# A nanobody against a Prevotella DUF4248 protein

The target was a DUF4248 domain-containing protein from an unclassified Prevotella, and the binder was a nanobody (VHH). All structures and binding effects described here were predicted by computation, not measured in a laboratory.

Target sequence: MKNLEIRIYGKRELARLYFPKTKTEKGALNNLKLWIKGNTELTEALLACGRAKCAQRYFPEEVTLIIYYLGEP

Starting nanobody: EVQLVESGGGTVQPGGSLRLSCEVSGTSFSIYGAGWDRQAPGKQRELVATIYRSGNTNYADSVKGRFAISRDKDKNTVYLEMNNLKPEDTAVYYCDVLVRYRSTGRFAISWGQGTQVTVSS

Predicted starting complex, target first:
Amino acid sequence: MKNLEIRIYGKRELARLYFPKTKTEKGALNNLKLWIKGNTELTEALLACGRAKCAQRYFPEEVTLIIYYLGEP
Amino acid sequence: EVQLVESGGGTVQPGGSLRLSCEVSGTSFSIYGAGWDRQAPGKQRELVATIYRSGNTNYADSVKGRFAISRDKDKNTVYLEMNNLKPEDTAVYYCDVLVRYRSTGRFAISWGQGTQVTVSS
Repeated sequence: MKNLEIRIYGKRELARLYFPKTKTEKGALNNLKLWIKGNTELTEALLACGRAKCAQRYFPEEVTLIIYYLGEP
Repeated sequence: EVQLVESGGGTVQPGGSLRLSCEVSGTSFSIYGAGWDRQAPGKQRELVATIYRSGNTNYADSVKGRFAISRDKDKNTVYLEMNNLKPEDTAVYYCDVLVRYRSTGRFAISWGQGTQVTVSS
């Protein structure tokens, strides 16, 4: 089974799963941020999610949205 | 809670066509995406096709050009047109939806019970 567990992830932690060959965590996170930003529907769904923006983490509902729109890593 | 009812499965010869339907019902929800997964005996479930609120679609490489997903906005129904069917398309097909419940504000993915598609020579 390769399904990603739905839980809280560090944003860098999740980014490394999506971009395991990117040499730095900063680079992987930038790649993930750009991919999310480029998906207008995902961006709109994340805004509708209503979670606070202050965390370095994705909450479980945000992770659900990310894997639905971008696919599993 | 939403309810998903799949229909339209059956047995066809190779090269045949089928149309799957998935009716989504319930109270106080919004659909953010809908699609189809399939699982053949002894294999992992795989994504087949997805349609989003914008109308954008995504397909597994194995079905591109043969399958078409669409949706009836008025009926909360999602369709999968399957053409040029092959024995390797034999599987149970599950409708999936990404919903947001108005009562809790939470997002969830729900699946139906599945409908059998068999392609036999």

Residues are numbered sequentially along each chain, not by an antibody scheme. The target's site was largely helical, offering nonpolar Ala45, Ala48 and Leu65, aromatic Tyr68 and Tyr69, and acidic Glu41 and Glu61. The nanobody met it with all three complementarity-determining regions (CDRs). Each mutant was made from and compared with the best design so far, called the template.

## 1. A34P/F107M/I109V

Predicted binding after A34P/F107M/I109V was greatly reduced. In the template, the backbone of CDR1 Ala34 hydrogen-bonded to target Tyr68, while CDR3 Phe107 and Ile109 lay against the target's helices. The mutant could not be placed reliably. Proline, which lacks an amide hydrogen, may have disrupted the backbone bond, but it was not tested alone.

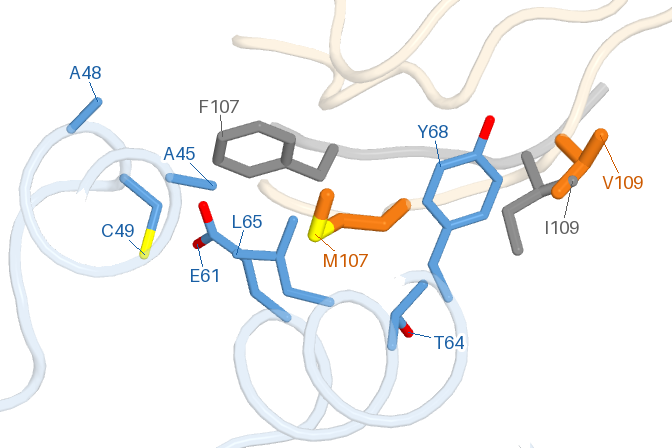
F107M and I109V are shown near target Ala48, Leu65 and Tyr68, with old side chains gray, new ones orange and target residues blue. Each close-up shows one of several predicted models, with close polar atoms joined by dashes; the discussion ignores those that don't recur across predictions.

## 2. L98S

With L98S, the binder's modelled hold on the target loosened sharply. CDR3 Leu98 had rested against target Leu65, Tyr68 and Tyr69, and the mutant found no dependable binding position. Small, polar serine was probably unable to fill this hydrophobic junction.

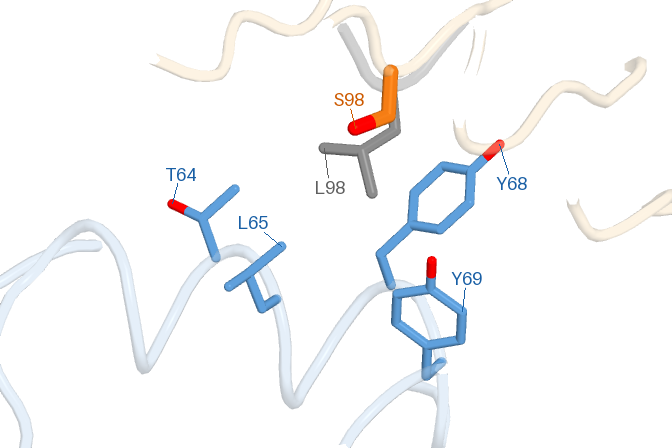
L98S is laid onto the template's pose beside target Leu65, Tyr68 and Tyr69.

## 3. F107M

The F107M change seemed to hurt predicted binding. The ring of CDR3 Phe107 had covered target Ala48, Cys49 and Leu65; with methionine, the complex was uncertain. Since methionine is also nonpolar, hydrophobicity alone was apparently insufficient.

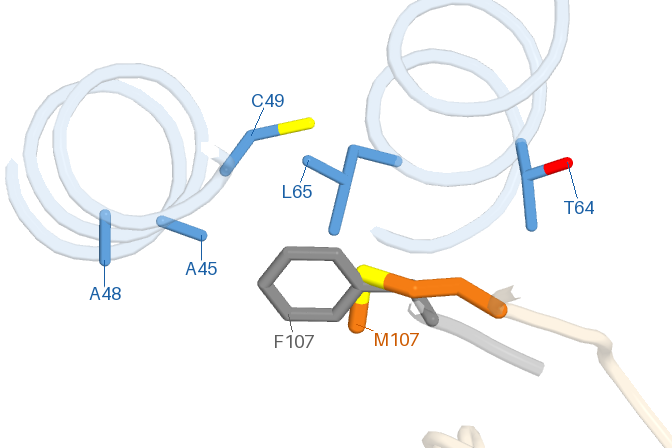
F107M is shown beside target Ala48, Cys49 and Leu65.

## 4. G33S/Y52F/R100K

Computed binding after G33S/Y52F/R100K was reduced. The backbone of CDR1 Gly33 had hydrogen-bonded to target Tyr68, CDR2 Tyr52 had touched target Glu41, Tyr68 and Tyr69, and CDR3 Arg100 had bonded to the backbone of target Ala48. No trustworthy arrangement emerged, and the loss could not be assigned to one change.

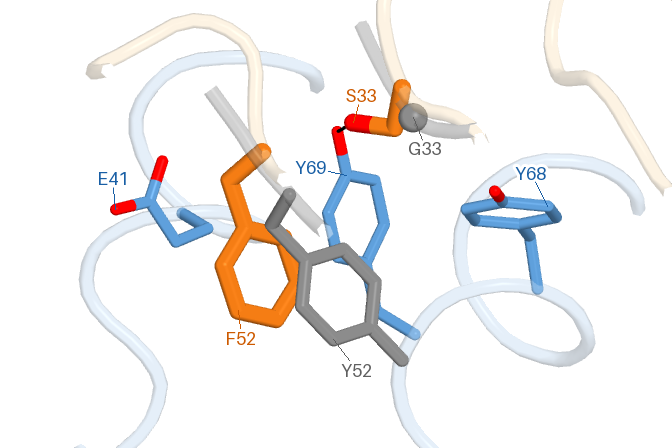
Y52F and G33S are shown with target Glu41, Tyr68 and Tyr69.

## 5. F107S

With F107S, the predicted hold loosened, and the binder's placement became unclear. Serine offered little surface to replace the ring of binder Phe107, probably leaving target Ala48, Cys49 and Leu65 poorly covered.

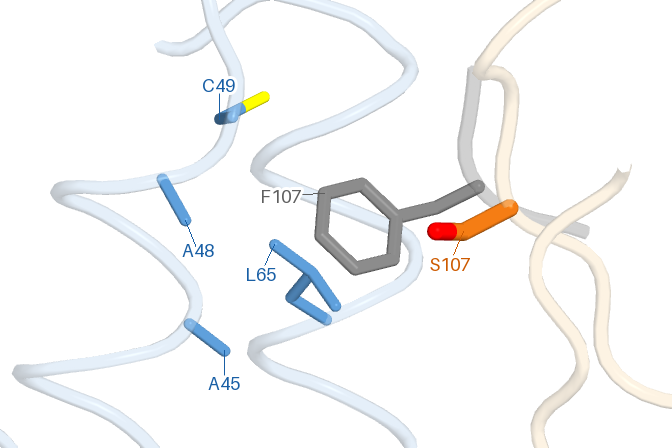
F107S is shown near target Ala45, Ala48, Cys49 and Leu65.

## 6. F107H

The F107H change appeared to weaken modelled binding, again without a reliable structure. Histidine kept a flat ring at this binder position, but a smaller, more polar one. Together, the replacements suggested that the patch around target Leu65 preferred a side chain both aromatic and nonpolar.

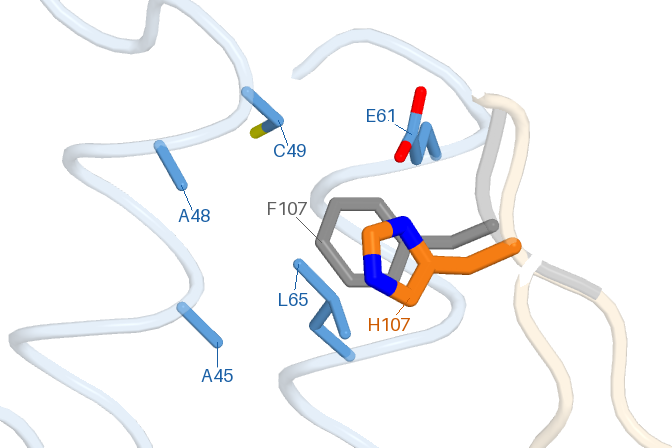
F107H is shown with target Ala48, Cys49, Glu61 and Leu65.

## 7. A34W

Predicted binding after A34W was essentially unchanged, so the template was kept. Binder Trp34 preserved alanine's backbone hydrogen bond to target Tyr68, which may explain why its bulk was tolerated. Elsewhere, binder Asn56 gained a hydrogen bond to target Glu41, while binder Ser54 lost its backbone bond and packing there, and binder Tyr32 left target Ala45.

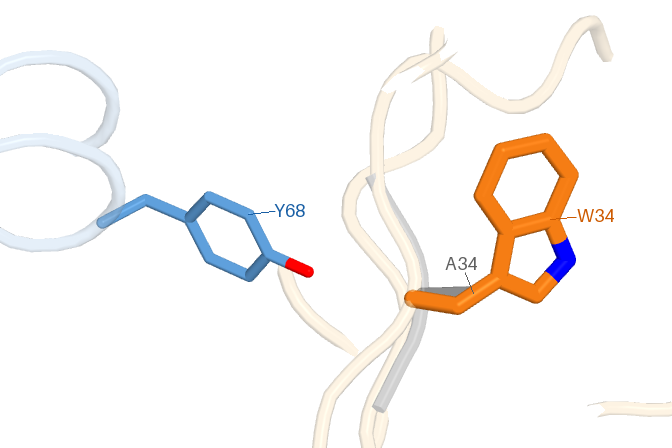
A34W is shown beside target Tyr68.

## 8. I109V

With I109V, the computed hold tightened, and this mutant became the template. CDR3 Ile109 had touched target Thr64 and Tyr68, whereas valine kept only Tyr68; binder Tyr32 also lost its packing against target Ala45. The shorter branched side chain may have fitted more easily, but the contacts did not explain the gain.

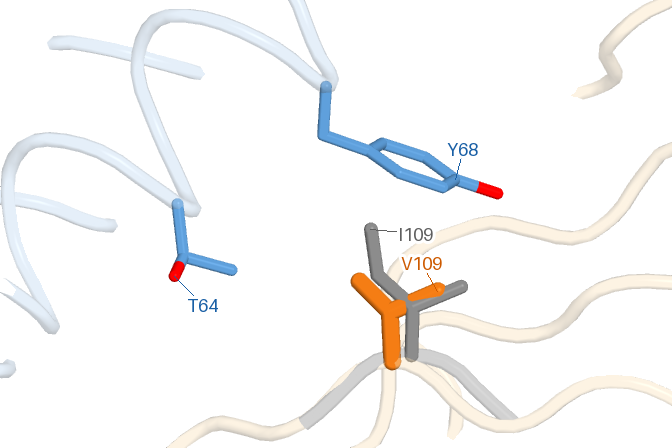
I109V is shown with target Thr64 and Tyr68.

## 9. Y52T

The Y52T change seemed to hurt predicted binding badly. CDR2 Tyr52 had leaned on target Tyr68 and Tyr69, while threonine touched and hydrogen-bonded to target Glu41 instead. Packing was also lost between binder Thr50 and target Tyr68, and between binder Ser54 and target Glu41. The new polar bond was apparently a poor exchange for aromatic contact.

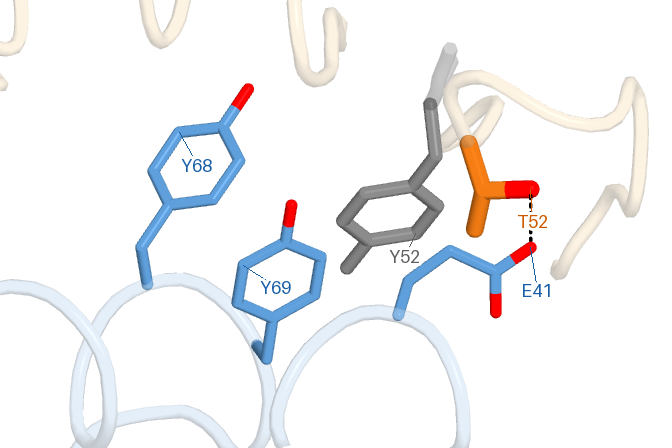
Y52T is shown among target Glu41, Tyr68 and Tyr69.

## 10. G33P

Modelled binding after G33P fell steeply, and no convincing complex formed. Binder Gly33 had bonded to target Tyr68 through its backbone. Proline restricts backbone angles and removes the amide hydrogen, either of which could have spoiled that close approach.

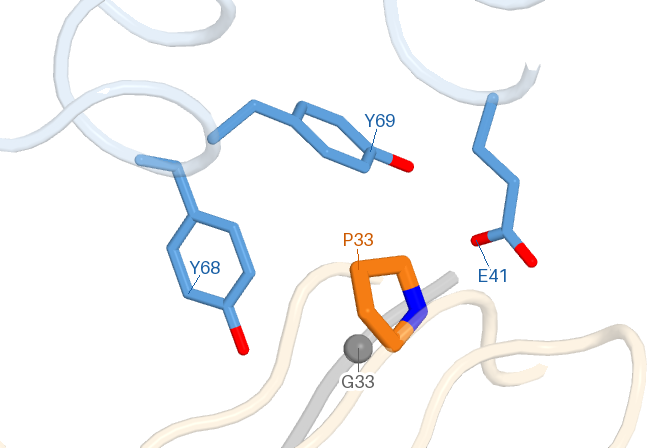
G33P is shown near target Glu41, Tyr68 and Tyr69.

## 11. Y32W/R53E/L98M

With Y32W/R53E/L98M, the expected hold loosened. Where CDR1 Tyr32 had only grazed target Tyr69, tryptophan made a backbone bond to it and spread over target Glu44, Ala45 and Ala48. However, CDR2 Glu53 lost arginine's backbone bond to target Glu41, perhaps through charge repulsion, and CDR3 Met98 no longer reached target Tyr69. Binder Thr50 and Tyr52 also came away from target Tyr68. These losses may have outweighed the added surface.

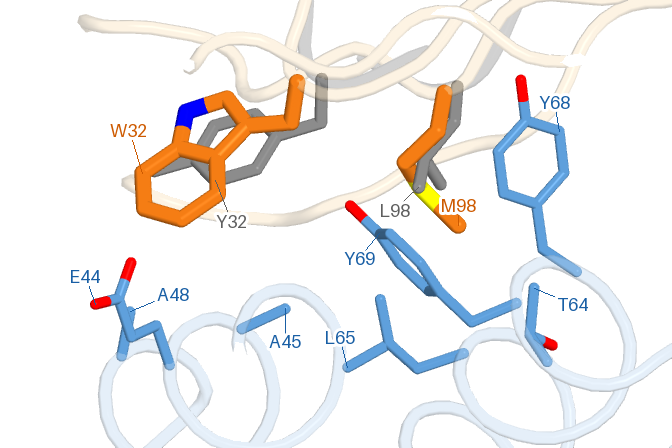
L98M and Y32W are shown with target Glu44, Ala45, Leu65, Tyr68 and Tyr69.

## 12. R106D

The R106D change appeared to harm computed binding. CDR3 Arg106 had sat near the like charge of target Arg51, but aspartate met another like charge in target Glu61, arginine's salt-bridge partner in the starting design. Repulsion between the acids was a plausible cause, and new contacts from framework Gln44 to target Met1 did not compensate.

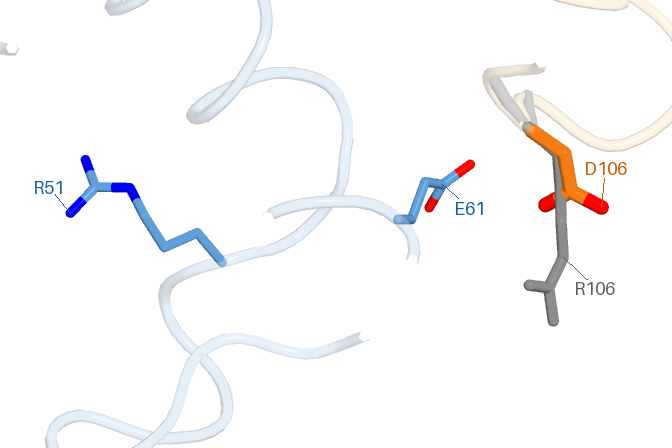
R106D is shown with target Arg51 and Glu61.

## 13. R100Y

Predicted binding after R100Y declined. CDR3 Arg100 had hydrogen-bonded to the backbone of target Ala48, which tyrosine merely brushed. Although binder Tyr32 regained target Ala45, a rigid ring was probably a poor substitute for arginine's long, flexible hydrogen-bond donor.

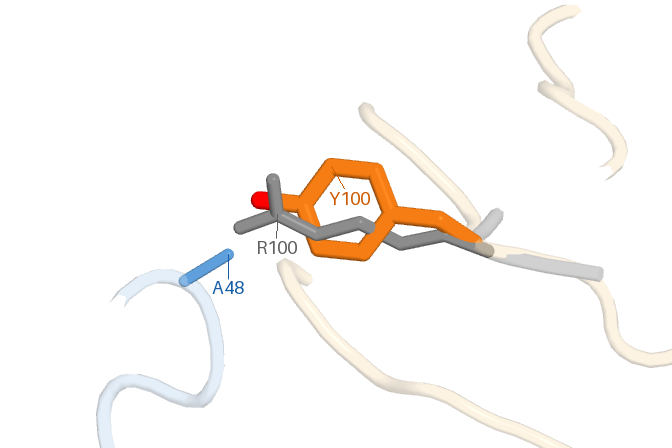
R100Y is shown beside target Ala48.

## 14. T50H

With T50H, the modelled hold tightened, and the change was carried forward. CDR2 Thr50 had simply rested against target Tyr68; histidine kept that contact and added a hydrogen bond to its backbone. A ring able to do both apparently suited this spot. CDR3 Asp96 also packed against target Tyr68, and framework Gln44 engaged target Met1.

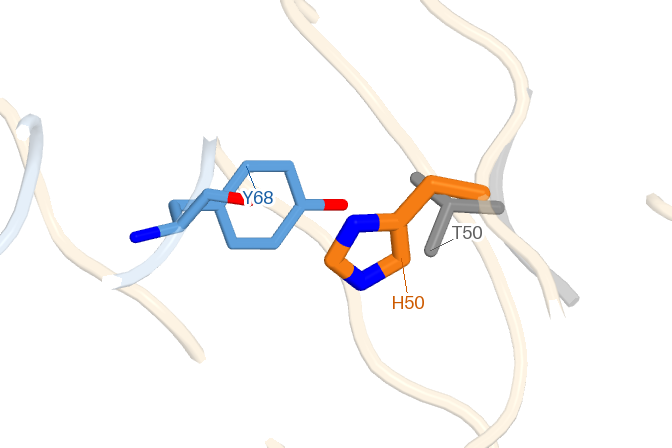
T50H is shown beside target Tyr68.

## 15. G33F/H50K/V109F

The G33F/H50K/V109F changes seemed to damage predicted binding severely. Binder Gly33, His50 and Val109 had all contacted target Tyr68, and the mutant had no well-defined placement. Crowding by the phenylalanines or loss of the histidine could have been responsible, but their effects were not separable.

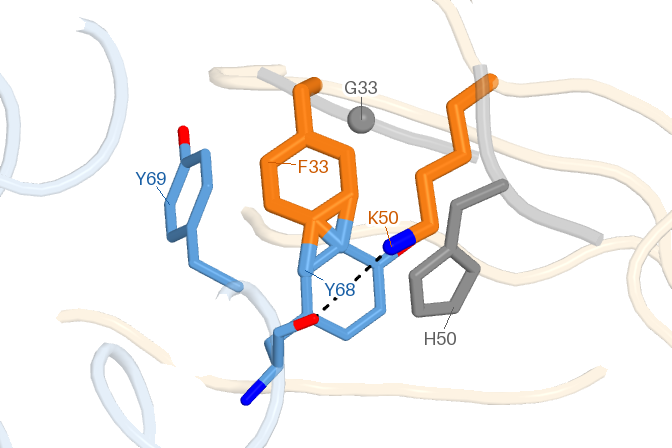
G33F and H50K are shown with target Tyr68 and Tyr69.

## 16. G33A/Y52F/R106S

Computed binding after G33A/Y52F/R106S was greatly reduced. Binder Ala33 touched target Tyr68 without glycine's backbone bond, and binder His50 lost its hydrogen bond there too. Binder Phe52 kept target Tyr69 but shifted from Tyr68 to Glu41. Binder Ser106 gave up the template's salt bridge to target Glu61, and framework Gln44 left target Met1. The lost polar contacts probably mattered, though no change was isolated.

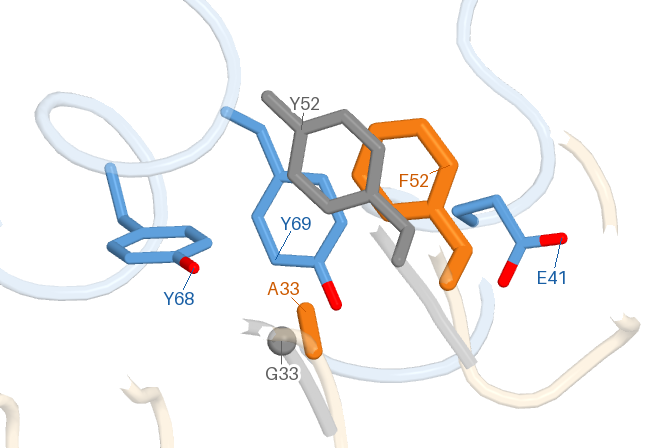
Y52F and G33A are shown near target Glu41, Tyr68 and Tyr69.

## 17. A34M/Y52F/G105K

With A34M/Y52F/G105K, the predicted hold tightened, and the mutant became the template. Binder Met34 retained the backbone bond to target Tyr68, and binder Phe52 still lay against target Tyr68 and Tyr69, suggesting that its hydroxyl was dispensable. CDR3 Gly105 had skimmed target Glu61, and lysine only skimmed that residue and Ala48. New hydrogen bonds joined the backbone of framework Arg45 to target Asn3, and CDR2 Asn58 to the backbone of target Tyr69. No single change could be credited.

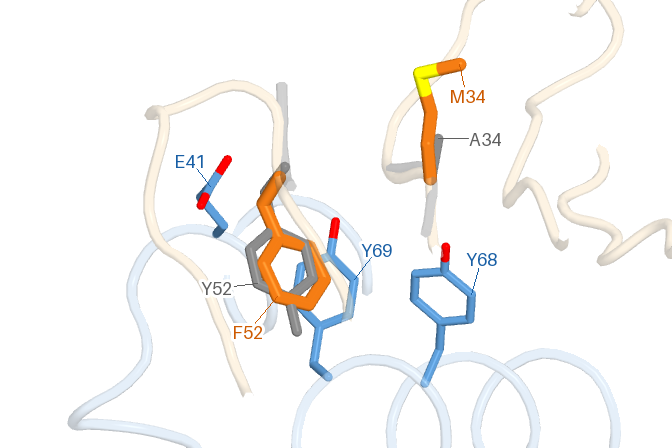
Y52F and A34M are shown with target Glu41, Tyr68 and Tyr69.

## The final design and the target's preferences

The best design carried A34M/T50H/Y52F/G105K/I109V. It had a confidently modelled interface and was predicted to bind far better than the starting nanobody.

Final sequence: EVQLVESGGGTVQPGGSLRLSCEVSGTSFSIYGMGWDRQAPGKQRELVAHIFRSGNTNYADSVKGRFAISRDKDKNTVYLEMNNLKPEDTAVYYCDVLVRYRSTKRFAVSWGQGTQVTVSS

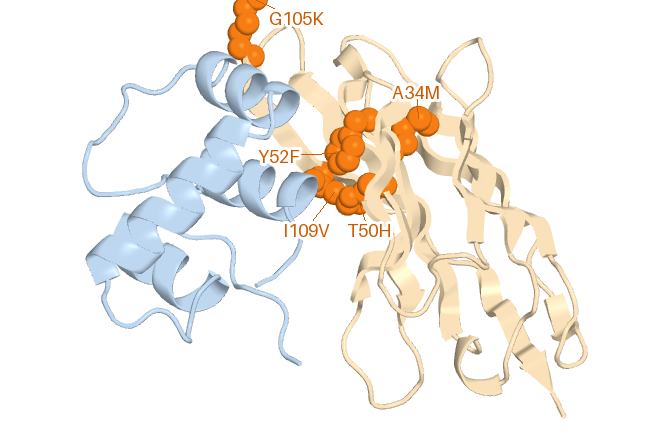
The whole final complex is shown with the target pale blue, the binder pale orange and the side chains that differ from the start as orange spheres.

The predictions favored a binder that surrounded target Tyr68 and its neighbors. On the nanobody, this meant backbone hydrogen bonds from Gly33 and position 34, a side-chain bond from Asp96, histidine at 50, an aromatic ring at 52, leucine at 98 and compact valine at 109. Position 34 accepted alanine, tryptophan or methionine.

Around that core, they favored binder Phe107 over target Ala48, Cys49 and Leu65, binder Arg100 reaching the backbone of target Ala48, and binder Arg106 facing target Glu61, while binder Arg53 and Ser54 bonded to target Glu41. They disfavored small polar replacements at binder positions 52, 98 and 107, methionine or histidine at 107, tyrosine at 100 and an acid at 106. Every mutant that replaced binder Gly33 was also predicted to bind less well, although only proline was tested alone.